# Designing a nanobody against a luciferase family protein

The target is a luciferase family protein from Actinomycetes, and the sequence used here may be just one domain of it.

Target sequence: MSDDHGDVLWEAFVIALLAVGPVAERRSRYGDKPALFTASREIAHMEAPGVIDLRITRAGWRQVQEHFSGDPAVRRDPSRRDWIELHVSSSADLDRLGGLLAAALAANS

The binder is a 120-residue nanobody with three binding loops, CDR1 to CDR3.

Starting design: QVQLQESGGGLVQAGGSLRLSCAASGSTFNINVMGWYRQAPGKQRELVAHSVSDGRTRYADSVKGRFTISRDNAKNTVYLQMNSLKPEDTAVYYCNANRFSSPIRLERYWGQGTQVTVSS

Predicted complex (target, then binder):
Amino acid sequence: MSDDHGDVLWEAFVIALLAVGPVAERRSRYGDKPALFTASREIAHMEAPGVIDLRITRAGWRQVQEHFSGDPAVRRDPSRRDWIELHVSSSADLDRLGGLLAAALAANS
Amino acid sequence: QVQLQESGGGLVQAGGSLRLSCAASGSTFNINVMGWYRQAPGKQRELVAHSVSDGRTRYADSVKGRFTISRDNAKNTVYLQMNSLKPEDTAVYYCNANRFSSPIRLERYWGQGTQVTVSS
């Protein structure tokens, strides 16, 4: 019950990414948590309620950082150059991130 | 913008069937995901099913095997066939459409909702 809000945000994230391009939902390679995959690669997983790791790659991030580096939902850890952490509190956060999601899909296709 | 019009709701006895329809009109290009949500009194709105333009579908566990979503991409219309209805399915059902046409933002649209009431 305490994770119901996180499950709703993950569902919204799945729909947001599907609105952009093809992904499949599976269990993560990194633990017992929900994840999304392109054809052969894990591209996202939920670390905690509302906290989603997204594989953007270093090159993909360079393509979009001018638009997204200042977004409050987007957190970067310099030690994890291929991944960014999304801190999502509502579907409005995801709507704002459409271009970032598209770049992640493109980088992992 | 996109307007969504639901139809097909109503009152039905438990075990019965209903078919919901939702047509999108307006600027309907690049609507990639359409689906149905529902909200019962005192509860949060929940996903029932969605359909991707490539034909893939997903269902809430509570409706798998009883509900079927289908889609006519040419008409931007989504349907929900609801069989073996239970009183727990009583809710307002909302059509949803999701579009990515901007390089920056996702666009999300909702219908007005249609009431489904399942009597025991």

Numbering runs sequentially along each chain and follows no antibody scheme. The site on the target spans two helical stretches, Glu11 to Val20 and Ser91 to Ala102, along with a loop and short strand from Gly21 to Glu25.

All structures and binding outcomes here are computed predictions, not measurements. Each variant carries substitutions in the nanobody and is compared with the best design so far.

## Asn32Leu and Pro103Gly

Asn32 in CDR1 rests on the target's Ala19 and hydrogen-bonds to its backbone, while Pro103 in CDR3 grazes the target's Gly99. What follows from a nonpolar leucine and a flexible glycine?

Result: Predicted affinity decreases sharply, and no reliable complex emerges. Leucine's side chain cannot hydrogen-bond and glycine may loosen the loop, but their effects are not separated here.

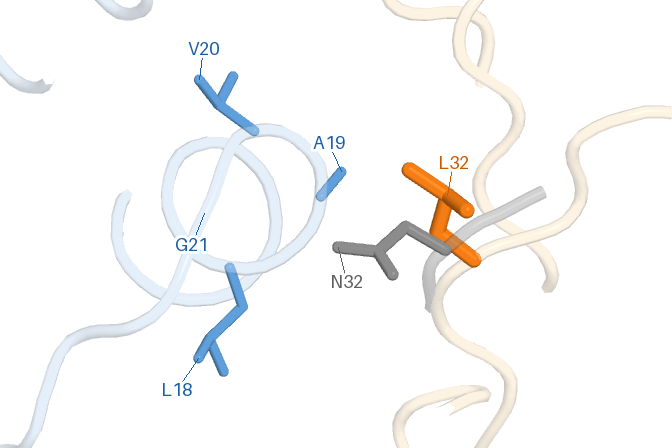
Asn32Leu near the target's Leu18 to Gly21, with the old side chain gray, the new one orange and target residues blue. Throughout, dashed lines are the polar contacts of just the one model drawn; the discussion ignores those that don't recur across predictions.

## Arg56Leu and Arg105Asp

Arg56 in CDR2 hydrogen-bonds to the backbone of the target's Val23, and Arg105 in CDR3 lies against the target's Arg96. How does the nanobody fare without these two positive charges?

Result: There is a large decrease in predicted affinity, with no dependable binding mode. Aspartate might seem a natural partner for the target's arginine, but either substitution could be responsible.

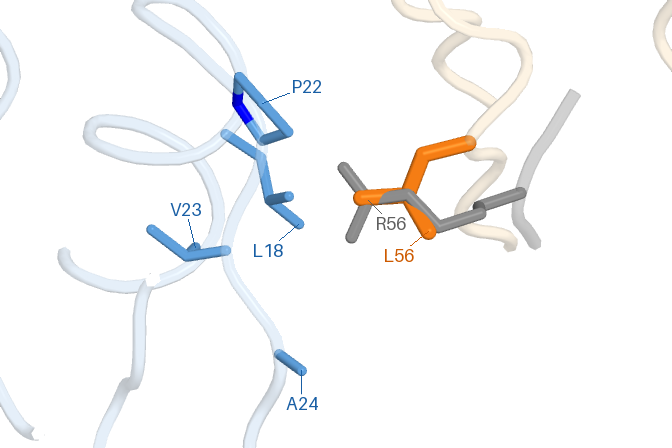
Arg56Leu beside the target's Leu18, Pro22, Val23 and Ala24.

## Asn32Lys and Arg56Thr

Asn32 and Arg56 bond to the target's backbone at Ala19 and Val23, respectively. Can two other polar side chains do these jobs?

Result: Predicted affinity decreases steeply, and the nanobody's placement becomes uncertain. Both replacements can donate hydrogen bonds, so perhaps reach and geometry matter at one or both positions.

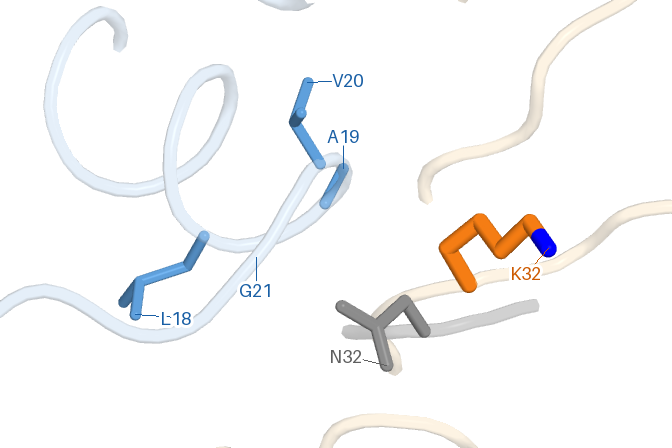
Asn32Lys near the target's Leu18 to Gly21.

## Arg108Tyr

Arg108 in CDR3 forms a salt bridge with the target's Asp95. Can tyrosine's ring and hydroxyl stand in for a charge?

Result: The variant shows a large decrease in predicted affinity and no trustworthy pose. Neutral tyrosine cannot form a salt bridge, suggesting that this charge pair helps anchor CDR3.

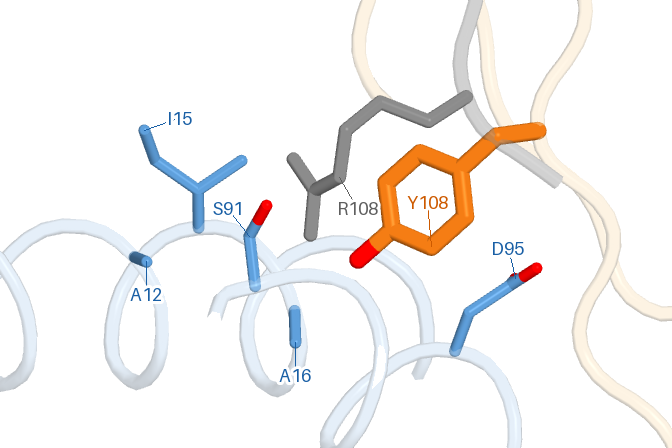
Arg108Tyr with the target's Ala12, Ser91 and Asp95.

## Leu106Arg

Leu106 in CDR3 nestles against the target's Ala16, Asp95 and Gly98, and its backbone bonds to that of Asp95. What does a positive charge do so near this aspartate?

Result: Predicted affinity decreases greatly, leaving no convincing complex. The space between the helices probably needs a compact nonpolar group, and burying a charge there would be costly.

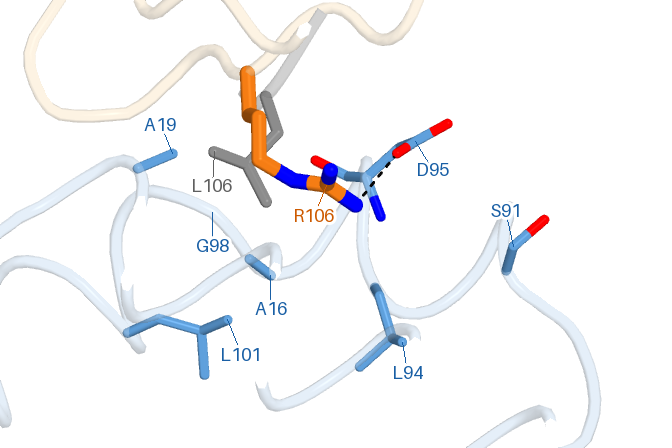
Leu106Arg among the target's Ala16, Leu94, Asp95 and Gly98.

## Arg58Trp

Arg58 in CDR2 makes a salt bridge with the target's Glu25. Is a broad aromatic surface a fair trade?

Result: A steep decrease in predicted affinity follows, and the docking is unreliable. Tryptophan cannot balance the glutamate's charge, which is the likely cause, though its bulk may also interfere.

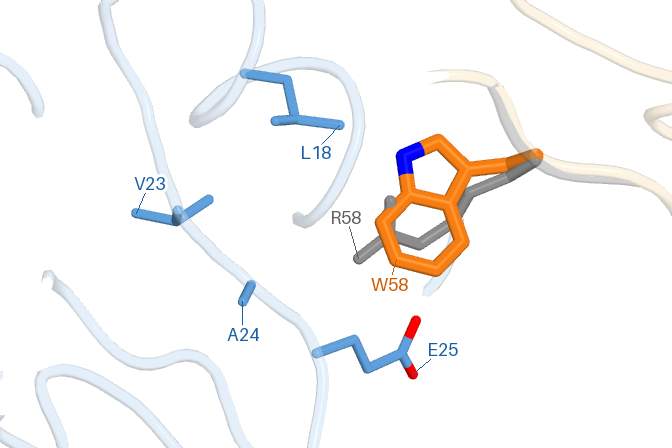
Arg58Trp, overlaid on the earlier design's pose, near the target's Val23 and Glu25.

## Ile104Leu

Ile104 in CDR3 touches the target's His67 and makes backbone-to-backbone hydrogen bonds with the target's Gly98 and Gly99. Does moving the side chain's branch point matter?

Result: Predicted affinity is essentially unchanged, so the starting design stays. Leucine keeps those contacts and also reaches the target's Phe68. The backbone bonds, which either residue can make, may matter most here.

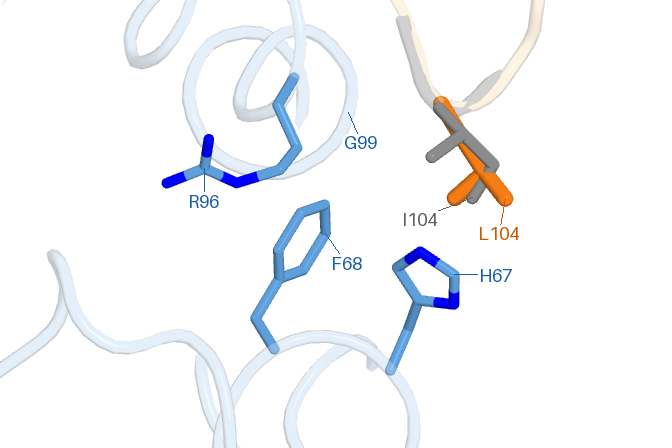
Ile104Leu with the target's His67, Phe68 and Gly99.

## Pro103Ser

Pro103 only brushes the target's Gly99. What happens when its rigid ring gives way to a small polar side chain?

Result: Predicted affinity increases, making this the best design so far. Serine has just as little contact with Gly99, so the contacts do not explain the gain. Releasing proline's constraint may let CDR3 settle more comfortably.

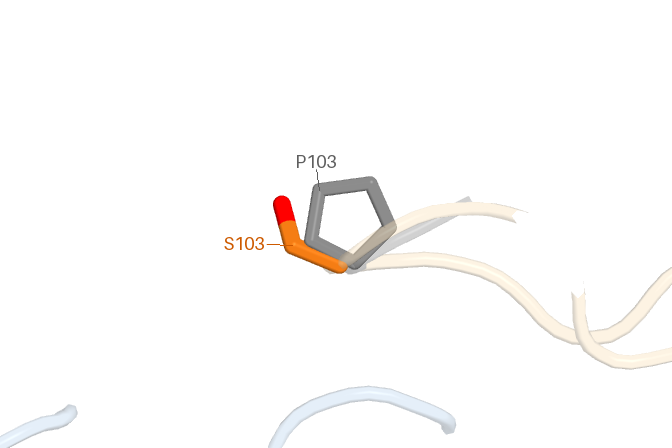
Pro103Ser, with no target residue close enough to be drawn.

## Asn32Arg

Asn32 sits against the target's Ala19 and bonds to its backbone. How does a much longer, charged side chain fare?

Result: An increase in predicted affinity carries Arg32 forward alongside Ser103. Arginine bonds to the backbone of the target's Leu18 and lies along Ala19 and Gly21, although the nanobody's Arg105 loses contact with the target's Arg96. Its length and flat tip, rich in hydrogen-bond donors, probably suit the exposed carbonyls at this helix end. Lysine, tried only in a pair, offers a different geometry.

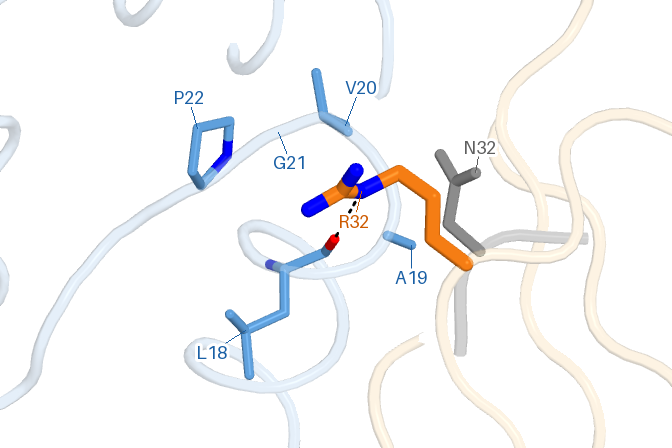
Asn32Arg beside the target's Leu18 to Pro22.

## Phe100Asp and Arg108Tyr

Phe100 in CDR3 covers the target's Val20, Gly98, Gly99 and Ala102, while Arg108 pairs with the target's Asp95. How does the current design take both substitutions?

Result: Predicted affinity decreases heavily, with no credible pose. Arg108Tyr caused a similar fall alone, so the share due to Phe100Asp is unknown, although a carboxylate seems ill suited to that nonpolar patch.

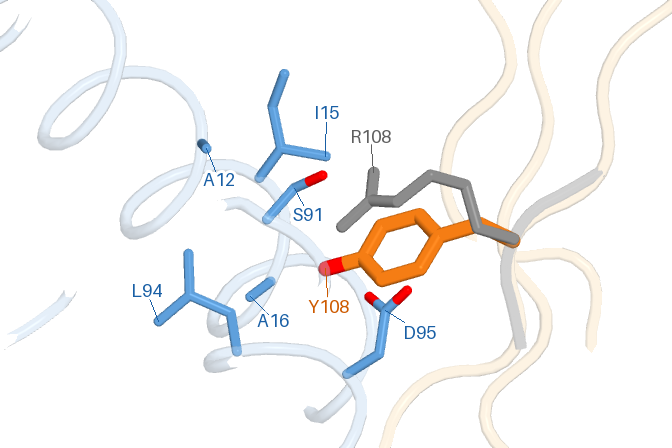
Arg108Tyr, overlaid on the earlier design's pose, near the target's Ala12, Ser91 and Asp95.

## Arg32Leu

Arg32 bonds to the backbone of the target's Leu18 and contacts its Ala19 and Gly21. Is nonpolar packing enough here?

Result: The decrease in predicted affinity is large, and the complex cannot be placed with confidence. With leucine now tested alone, the likely lesson is that position 32 needs a hydrogen-bond donor, as both asparagine and arginine provide.

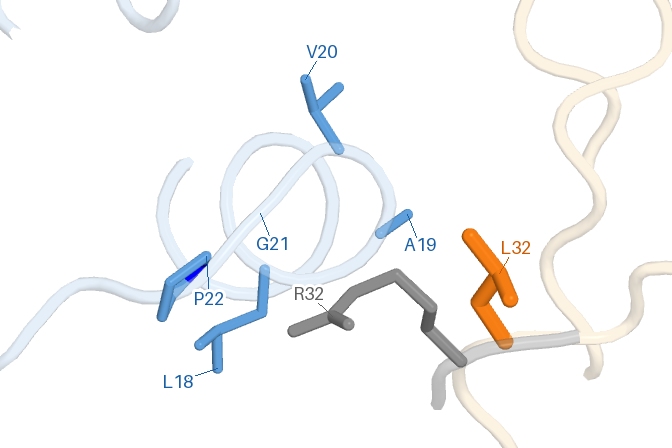
Arg32Leu beside the target's Leu18 to Pro22.

## Ile104Leu and Leu106Ile

Ile104 touches the target's His67 and bonds to its Gly98 and Gly99, while Leu106 fits against the target's Ala16, Asp95 and Gly98. What comes of swapping the two isomers?

Result: Predicted affinity increases, and both substitutions join the best design so far. Ile106 retains its predecessor's contacts, while Leu104 keeps only the backbone bond to Gly99. The nanobody's Arg108 gains a hydrogen bond to the backbone of the target's Ala12, and Arg105 again meets the target's Arg96. Some packing is lost or shifted at nanobody positions 33, 47 and 100.

CDR3 may be seating itself better. Ile104Leu alone made little difference in an earlier design, which points toward Leu106Ile or the combination, but Leu106Ile is not tested separately.

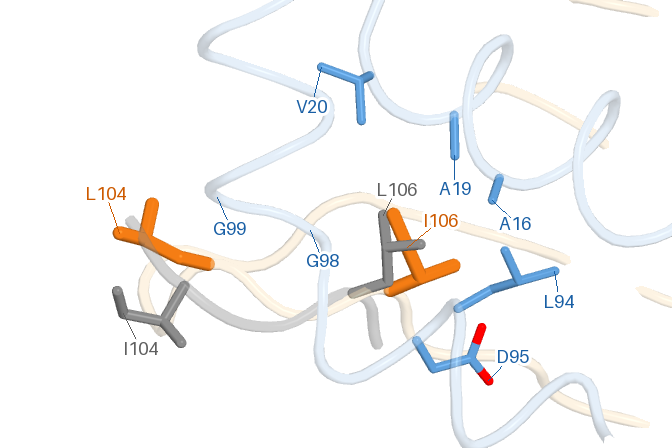
Leu106Ile and Ile104Leu with the target's Ala16, Asp95, Gly98 and Gly99.

## Arg58Leu and Phe100Pro

Arg58 pairs with the target's Glu25, and Phe100 now rests on the target's Val20, Gly98 and Ala102. Can smaller nonpolar residues serve at both places?

Result: Predicted affinity decreases drastically, and no binding mode is dependable. The variant gives up a salt bridge and an aromatic ring while constraining the CDR3 backbone, and any of these could account for the fall.

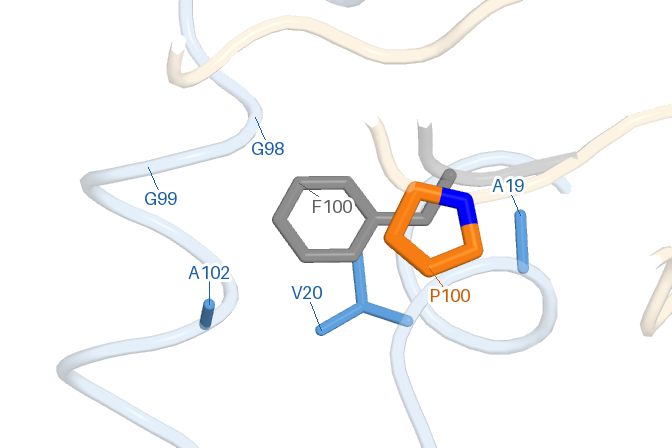
Phe100Pro near the target's Val20, Gly98 and Ala102.

## Leu104Lys

Leu104 holds the target's Gly99 through a backbone-to-backbone hydrogen bond. What does a charged side chain change?

Result: Predicted affinity holds about steady, and Leu104 is retained. Lysine preserves the bond and leans on Gly99, while the nanobody's Arg108 adds packing against the target's Ala12. This fits a position that works mainly through its backbone.

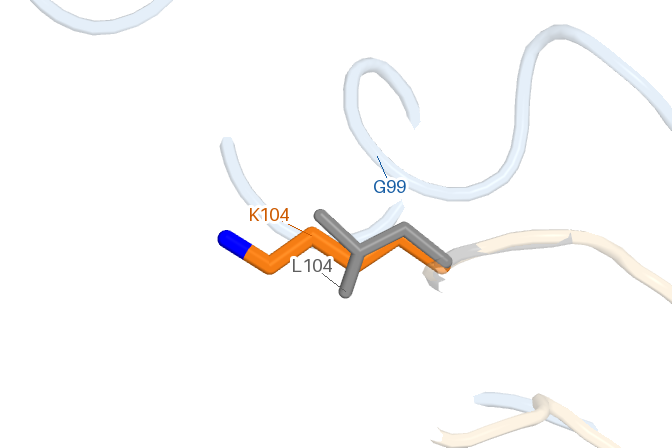
Leu104Lys next to the target's Gly99.

## Phe100Tyr and Leu104Val

Phe100 lies on the target's Val20, Gly98 and Ala102, and Leu104 bonds to the target's Gly99. What do an added hydroxyl and a shorter side chain bring?

Result: The pair decreases predicted affinity and is set aside. Tyr100 adds contact with Gly99 and Val104 adds a backbone bond to Gly98, but the nanobody's Arg108 loses its packing on the target's Ser91. The hydroxyl may suit the nonpolar patch poorly, or valine may shift the loop. Neither is tested alone.

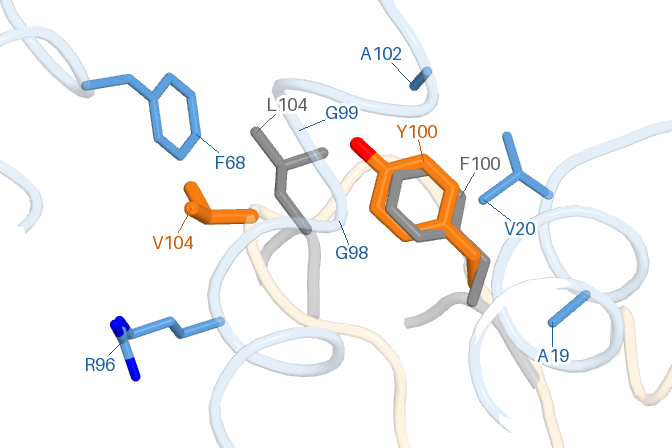
Phe100Tyr and Leu104Val with the target's Val20, Gly98, Gly99 and Ala102.

## Arg56Tyr

Arg56 now lies against the target's Pro22 as well as bonding to its Val23 backbone. How does an aromatic residue compare?

Result: Predicted affinity is about the same, so Arg56 stays. Tyrosine gives up both contacts and rests on the target's Leu18, which may compensate. The hydrogen bond therefore seems replaceable, at least by a large side chain.

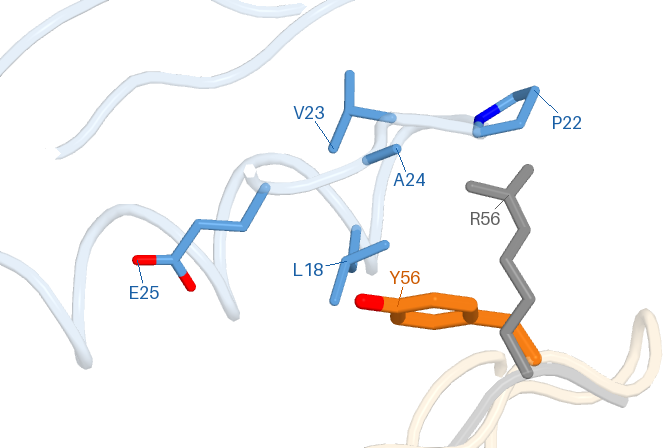
Arg56Tyr near the target's Leu18, Pro22 and Val23.

## Val33Ala

Val33 in CDR1 presses against the target's Ile15 and Leu18. What is the effect of trimming it to a methyl group?

Result: Predicted affinity decreases, and valine is kept. Alanine makes no lasting target contact. Some other nanobody residues gain packing, but Asn98 loses the target's Ile15 and Arg108 loses the target's Ala12 and Ser91. Valine probably fills a hydrophobic space that alanine leaves open.

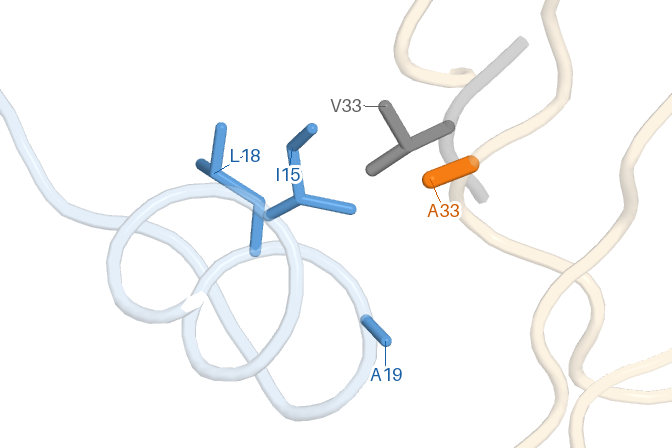
Val33Ala facing the target's Ile15, Leu18 and Ala19.

## Asn98Trp

The nanobody's Asn98, in CDR3, touches the target's Ile15. How does a large aromatic group fare against this nonpolar neighbor?

Result: Predicted affinity decreases, so asparagine remains. Tryptophan still contacts only Ile15. The nanobody's Leu104 and Ile106 gain packing, and Arg108 gains a hydrogen bond to the target's Ser91 but loses its bond to Ala12 and its packing on Asp95. The bulky ring may nudge CDR3 out of its preferred seat.

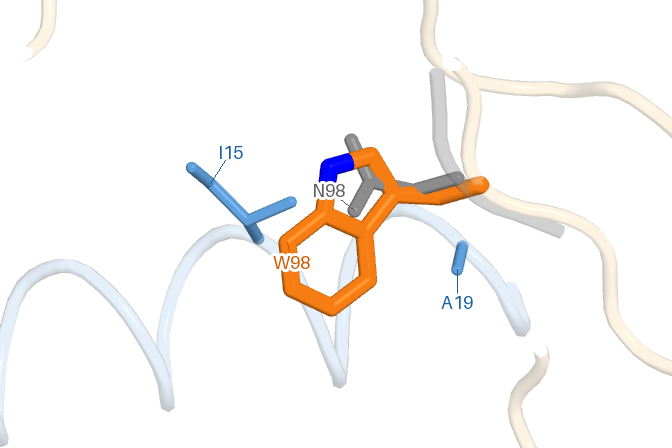
Asn98Trp beside the target's Ile15 and Ala19.

## The final design

The best design overall carries Asn32Arg, Pro103Ser, Ile104Leu and Leu106Ile. Its predicted affinity is far higher than that of the starting design, and its interface is modelled with confidence.

Final design: QVQLQESGGGLVQAGGSLRLSCAASGSTFNIRVMGWYRQAPGKQRELVAHSVSDGRTRYADSVKGRFTISRDNAKNTVYLQMNSLKPEDTAVYYCNANRFSSSLRIERYWGQGTQVTVSS

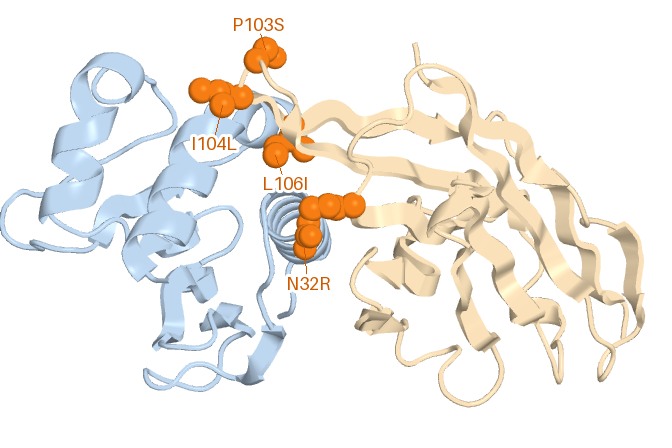
The whole final complex, with the target pale blue, the binder pale orange and side chains that differ from the start as orange spheres.

## What this target wants from a binder

The predictions favor a nonpolar center flanked by arginines. The nanobody's Val33, His50 and Val52 cover the target's Leu18, with the first two also meeting Ile15. Nanobody position 106 suits a branched aliphatic residue against the target's Ala16, Asp95 and Gly98. Phenylalanine remains the choice at 100, over the target's Val20 and Ala102, although its replacements appear only in pairs.

Around this center, the predictions favor Arg58 opposite the target's Glu25, Arg108 opposite its Asp95, and Arg32 bonding to its Leu18 backbone. Serine is preferred to proline at nanobody position 103. There is more freedom at 104, which accepts isoleucine, leucine or lysine, and at 56, which accepts arginine or tyrosine.

They disfavor giving up either salt bridge, placing leucine at nanobody position 32 or arginine at 106, shrinking Val33, and crowding position 98 with tryptophan.